Interviewer: How does a small helical protein grip a surface where aromatic and aliphatic side chains sit beside charged ones and exposed backbone? That is the problem posed by this site on a DUF3892 domain-containing protein from Candidatus Saccharibacteria.

The target sequence: MAVRIRAITKPEGDERYEAISHYWANDVRGILIPLERNWFIDWLDANGTYAFVSEDGDEARCDVKYNGHVRFLQTRADASRANNLLNLPRKRL

The starting binder, 84 residues long: MEREEIRRILFAAAAFEDEESKYEYLLDERIKLIKKLARKSRKARRFYRKLSKEAREAFKNGGNAEEIRKLLEKAEEFLAKLLE

Designer: Every structure and outcome here is a computed prediction, and none comes from an assay. The binder's first helix makes most of the contact. Its F11 lies among the target's V3, A25, L35, W39, F40 and W43, while its L10, A13 and A14 meet the target's D27 to R29 stretch, where a strand turns into a loop. This design is our first incumbent, the one each mutant faces until it is displaced.

Interviewer: Do R7K, L10F and A14W together favour binding or disfavour it?

Designer: They strongly disfavour it, by prediction. In the incumbent, R7 rests on the target's I33, L10 and A14 lie against its D27 and V28, and L10 forms a backbone hydrogen bond with V28. The mutant has no reliable bound arrangement. Aromatic rings may crowd that close approach, but no single replacement can be blamed.

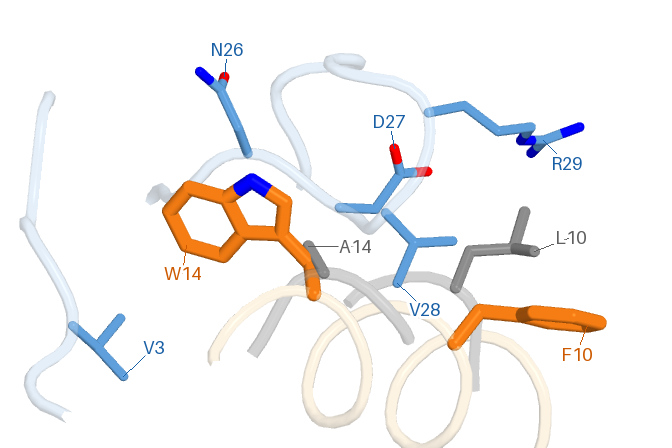
A14W and L10F near target D27, V28 and R29, with old side chains gray, new ones orange and target residues blue. In every panel, a dashed line is a polar contact in that particular model; the text counts only contacts that most of the models share.

Interviewer: Is predicted binding impaired by R7Y, F11L and A80Y?

Designer: Yes, severely in the prediction, which finds no convincing complex. Besides the binder's R7 and F11, this alters A80, which meets the target's R29 from the fourth helix. Leucine may underfill the space around F11, though the combination leaves that unproven.

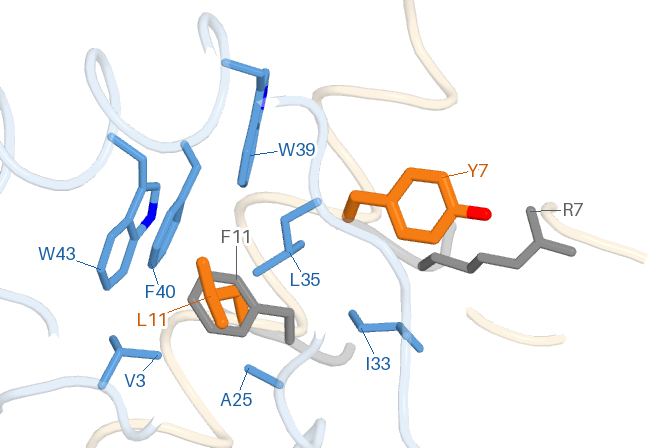
F11L and R7Y with target I33, L35, W39, F40 and W43.

Interviewer: Is the A14V mutant expected to bind less well than the incumbent?

Designer: Yes, much weaker binding is predicted. Alanine's methyl group sits against the target's D27 and V28, and with valine the binder finds no dependable placement. I infer that there is little room for branching there.

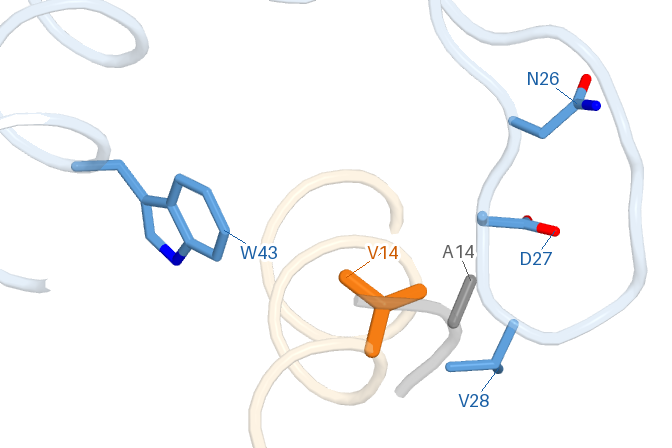
A14V beside target N26, D27, V28 and W43.

Interviewer: Quick question: is F11W predicted to make the binder bind better?

Designer: No, it is predicted to bind far worse, with no trustworthy docking. Tryptophan is still aromatic, but its larger ring system, with a polar NH, probably fits poorly in the hydrophobic pocket that phenylalanine occupies.

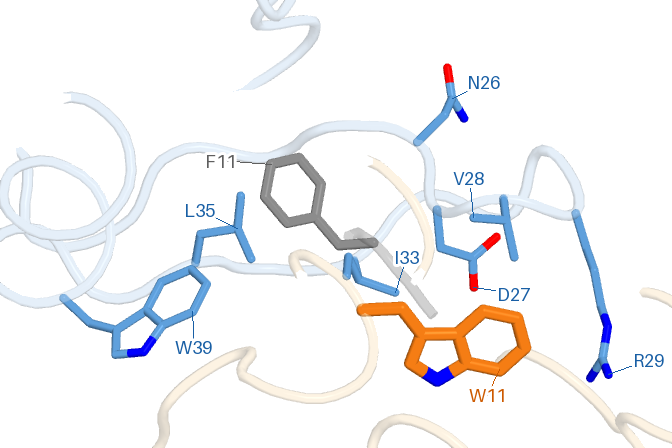
F11W with target residues including I33, L35 and W39.

Interviewer: How would you classify the predicted effect of A12F: affinity-enhancing, affinity-reducing or neutral?

Designer: Affinity-reducing in the prediction, and heavily so. The binder's A12 only grazes the target's W43. A phenyl ring might seem a good partner for tryptophan, yet no clear complex emerges, perhaps because the rigid ring cannot settle beside it.

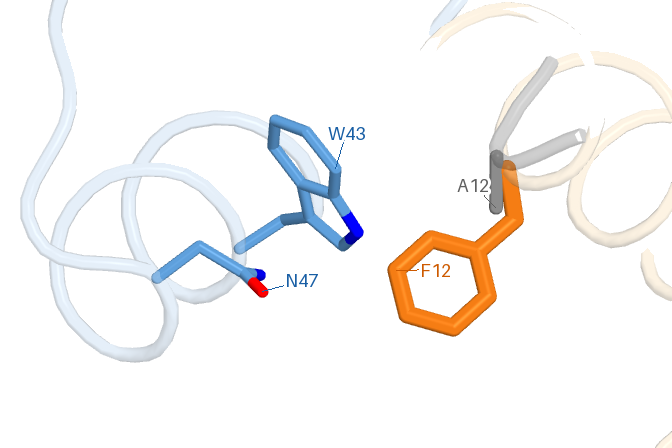
A12F near target W43 and N47.

Interviewer: Does F16M favour binding or disfavour it?

Designer: The prediction disfavours it sharply. F16 lies against W43 and N47 on the target's helix, and with methionine the binder's position becomes uncertain. A flexible chain may be a poor substitute for a broad, flat ring.

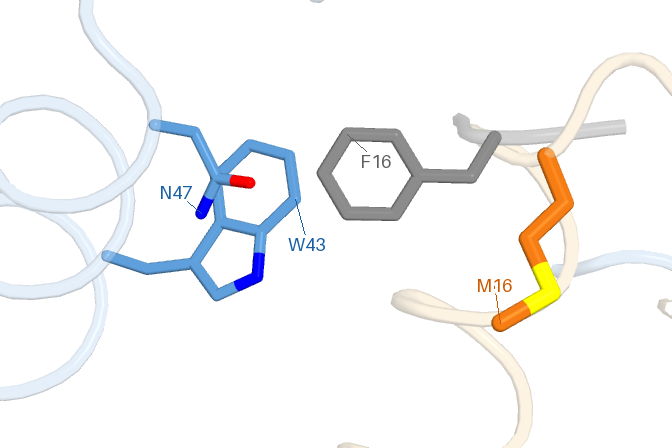
F16M beside target W43 and N47.

Interviewer: Is modelled binding impaired by A12R?

Designer: Yes, it is predicted to be impaired, though less drastically than by A12F. Arginine can stack on tryptophan, but alanine's light touch on the target's W43 gives way to no credible complex. A long, charged side chain may not suit this spot.

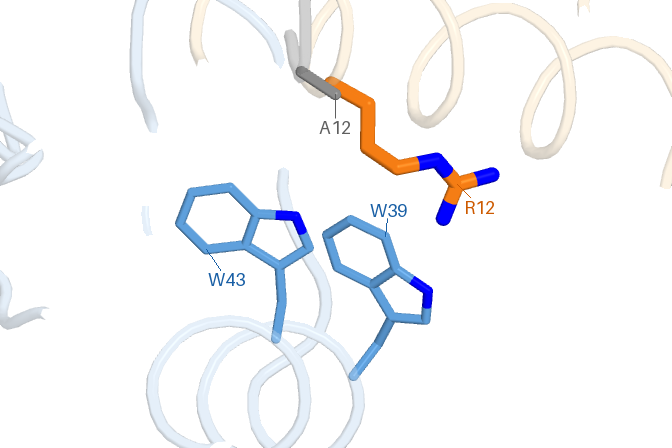
A12R near target W39 and W43.

Interviewer: Is weaker binding expected from L10S, A14E and A80G?

Designer: Yes, far weaker binding is predicted, without a well-defined complex. All the original side chains face the target's D27 to R29 stretch. Serine and glycine remove nonpolar surface, and glutamate puts negative charge near D27. Any of these could contribute.

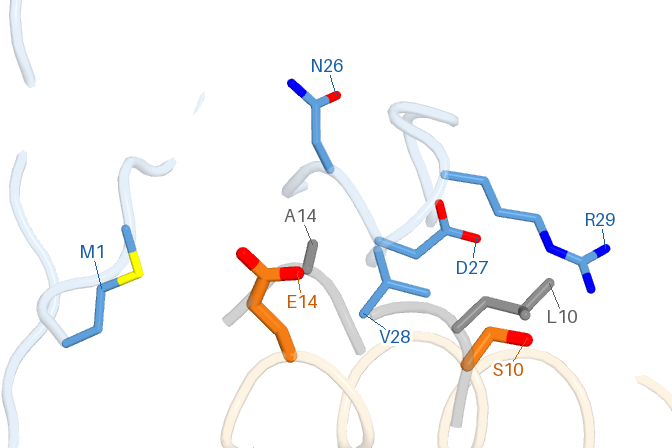
A14E and L10S by target D27, V28 and R29.

Interviewer: Is F11D predicted to make it bind better?

Designer: No, predicted binding is far worse, and the docking is again unreliable. Aspartate gives up the ring's contacts and would bring a charge into the target's hydrophobic pocket, where shedding water is costly. Along with F11W, this suggests that both shape and nonpolar character matter.

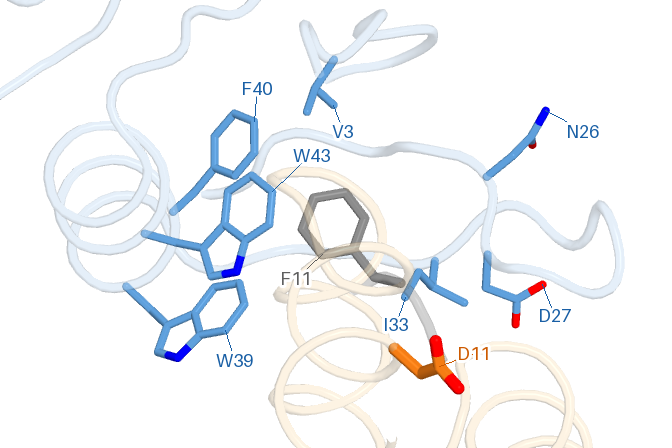
F11D laid onto the earlier design's pose, with target V3, W39, F40 and W43.

Interviewer: Is A15V modelled as affinity-enhancing, affinity-reducing or neutral?

Designer: Affinity-enhancing, as computed. Alanine touches the target's W43; valine keeps that contact and also reaches its M1. The extra methyl groups seem to fill available nonpolar space, so a replacement that hurts at the binder's position 14 helps next door. This mutant becomes the incumbent.

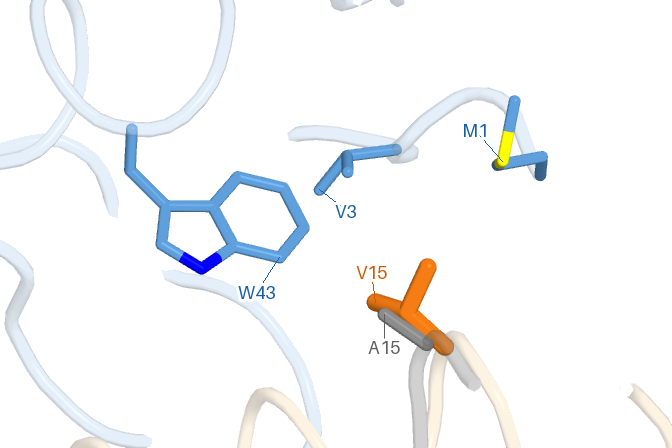
A15V with target M1, V3 and W43.

Interviewer: Do E4N, R7Y and E76N favour binding or disfavour it?

Designer: They strongly favour it in the prediction, and all are carried forward. E4 only brushes the target's E36, whereas N4 hydrogen-bonds to it. Y7 keeps arginine's contact with the target's I33 and adds P34. Position 76 skims the target's V28 both before and after. Elsewhere, the binder's R8 gains a salt bridge to E36, while its L10 loses packing against V28 and R29.

Removing a negative charge near E36 plausibly helps, as may laying a ring against proline, but the credit cannot be divided. R7Y also appears in the earlier mutant with F11L and A80Y, so that poor showing does not rule out tyrosine here.

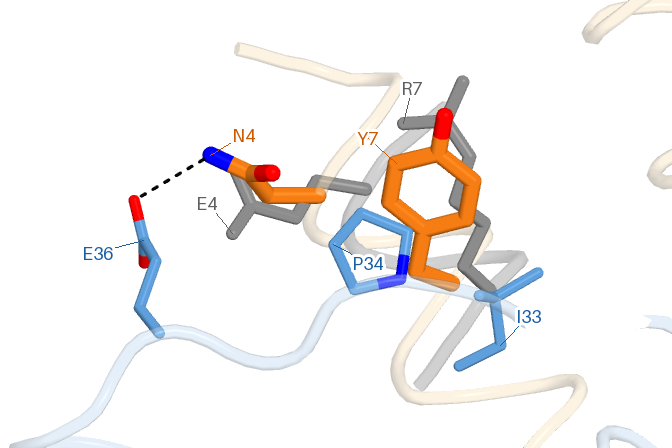
R7Y and E4N with target I33, P34 and E36.

Interviewer: Is computed binding impaired by L83Y?

Designer: Yes, greatly, according to the prediction. L83, near the binder's end, has only a glancing contact with the target's R29. Tyrosine hydrogen-bonds to the target's D27 and rests on its I33. Those contacts look useful and do not explain the decline.

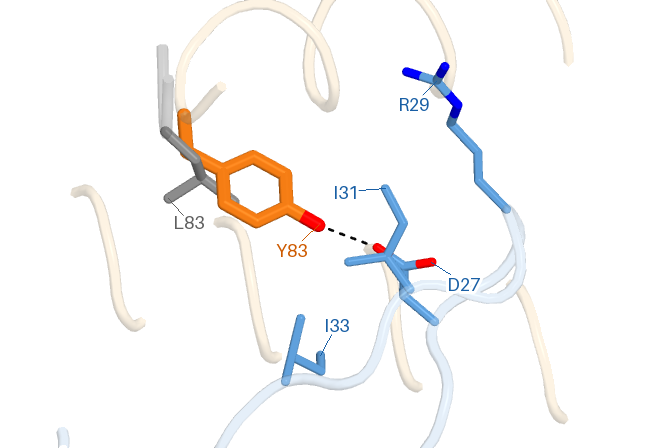
L83Y among target D27, R29, I31 and I33.

Interviewer: Is the A13E mutant predicted to bind less well than the incumbent?

Designer: Yes, much weaker binding is expected. Glutamate still touches the target's V28, as alanine does, but the binder's A14 loses D27 and V28, and its V15 loses M1. The larger side chain seems to shift the helix at its neighbours' expense.

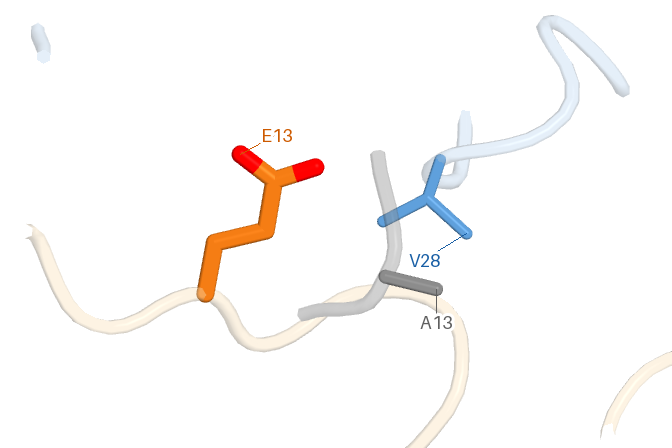
A13E beside target V28, with the old binder laid onto the new pose.

Interviewer: Does R8D improve predicted binding?

Designer: No, it is modelled as binding far worse. R8 pairs with the target's E36 and lies against its W39, and with aspartate no dependable complex remains. The shorter, oppositely charged side chain probably repels E36 and cannot cover the tryptophan.

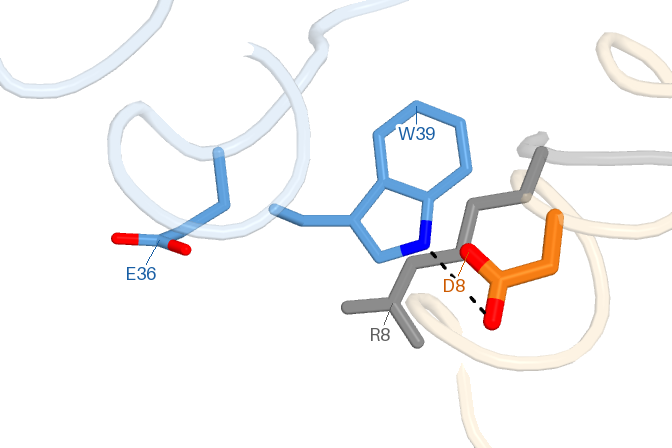
R8D with target E36 and W39.

Interviewer: How would you classify the mutant with N4D, F16Y and Y23Q?

Designer: Strongly affinity-reducing, by prediction. D4 loses asparagine's hydrogen bond to the target's E36. In the incumbent, F16 touches the target's M1 and W43; Y16 trades those contacts for a hydrogen bond to its N47. Position 23, on the binder's second helix, makes no lasting contact either way. Charge repulsion and lost packing are both plausible causes, and neither is isolated.

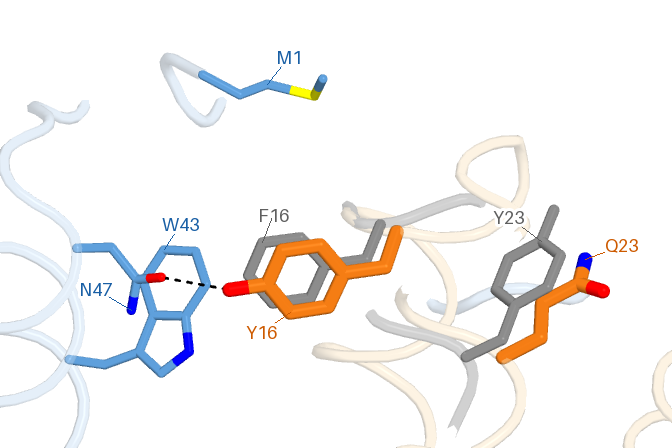
F16Y and Y23Q, with target M1, W43 and N47.

Interviewer: Does A13V favour binding or disfavour it?

Designer: It is predicted to disfavour it heavily. Valine keeps alanine's contact with the target's V28, but the binder's F16 loses M1 and W43. Since charged and nonpolar replacements both cost contacts elsewhere, size is the likelier problem at position 13.

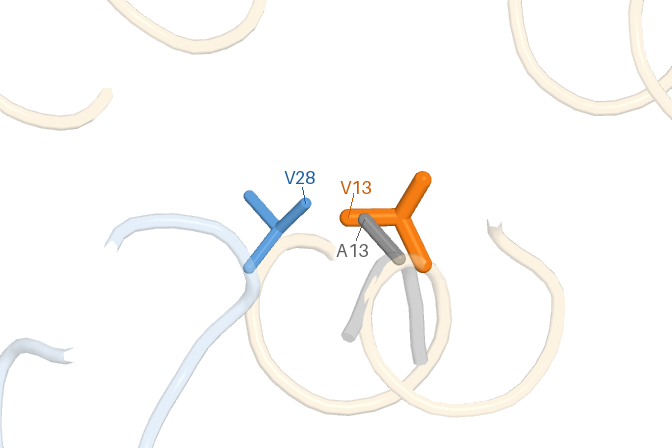
A13V beside target V28.

Interviewer: Is modelled binding impaired by A12I?

Designer: Not at all; predicted binding is enhanced, and the replacement is kept. A12 has no persistent contact in the incumbent, whereas isoleucine nestles against the target's W39 and W43. The binder's N76 also gains packing against V28. A compact aliphatic group seems to fit where phenylalanine and arginine do not, although those were tried on the starting design, so the comparison is imperfect.

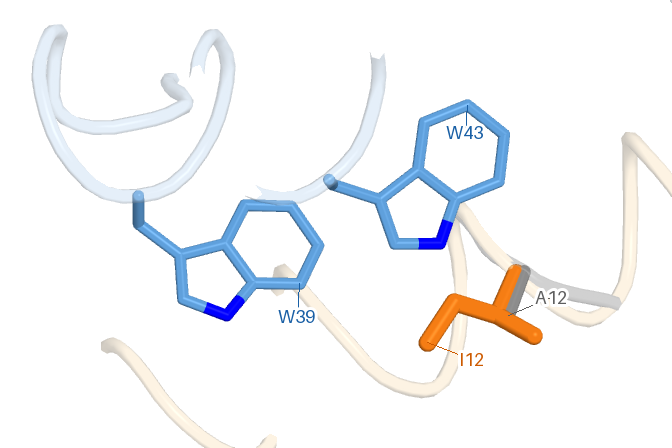
A12I with target W39 and W43.

Interviewer: Which design is best overall?

Designer: That one, carrying E4N, R7Y, A12I, A15V and E76N. It is predicted to bind far better than the start, with a confidently modelled interface.

Its sequence: MERNEIYRILFIAAVFEDEESKYEYLLDERIKLIKKLARKSRKARRFYRKLSKEAREAFKNGGNAEEIRKLLEKANEFLAKLLE

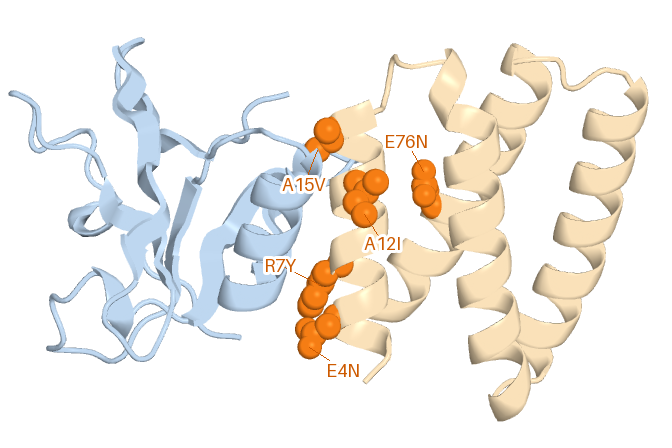
The final complex, with the target pale blue, the binder pale orange and side chains that differ from the start as orange spheres.

Interviewer: What does this target want from a binder?

Designer: The predictions favour a helix that seats F11 in the target's hydrophobic pocket, with the branched I12 against W39 and W43 and V15 against M1 and W43. They favour keeping phenylalanine at binder position 16, small alanines at 13 and 14 beside the target's V28, and the backbone hydrogen bond from L10 to V28. Near the target's E36, they favour a positive R8 and, with less certainty, a neutral hydrogen-bonding N4, alongside Y7 on the target's I33 and P34.

They disfavour extra bulk at binder positions 13 and 14, tryptophan or aspartate at 11, phenylalanine or arginine at 12, and acids facing E36. They also disfavour tyrosine at 83, which shows that new contacts alone need not improve predicted binding.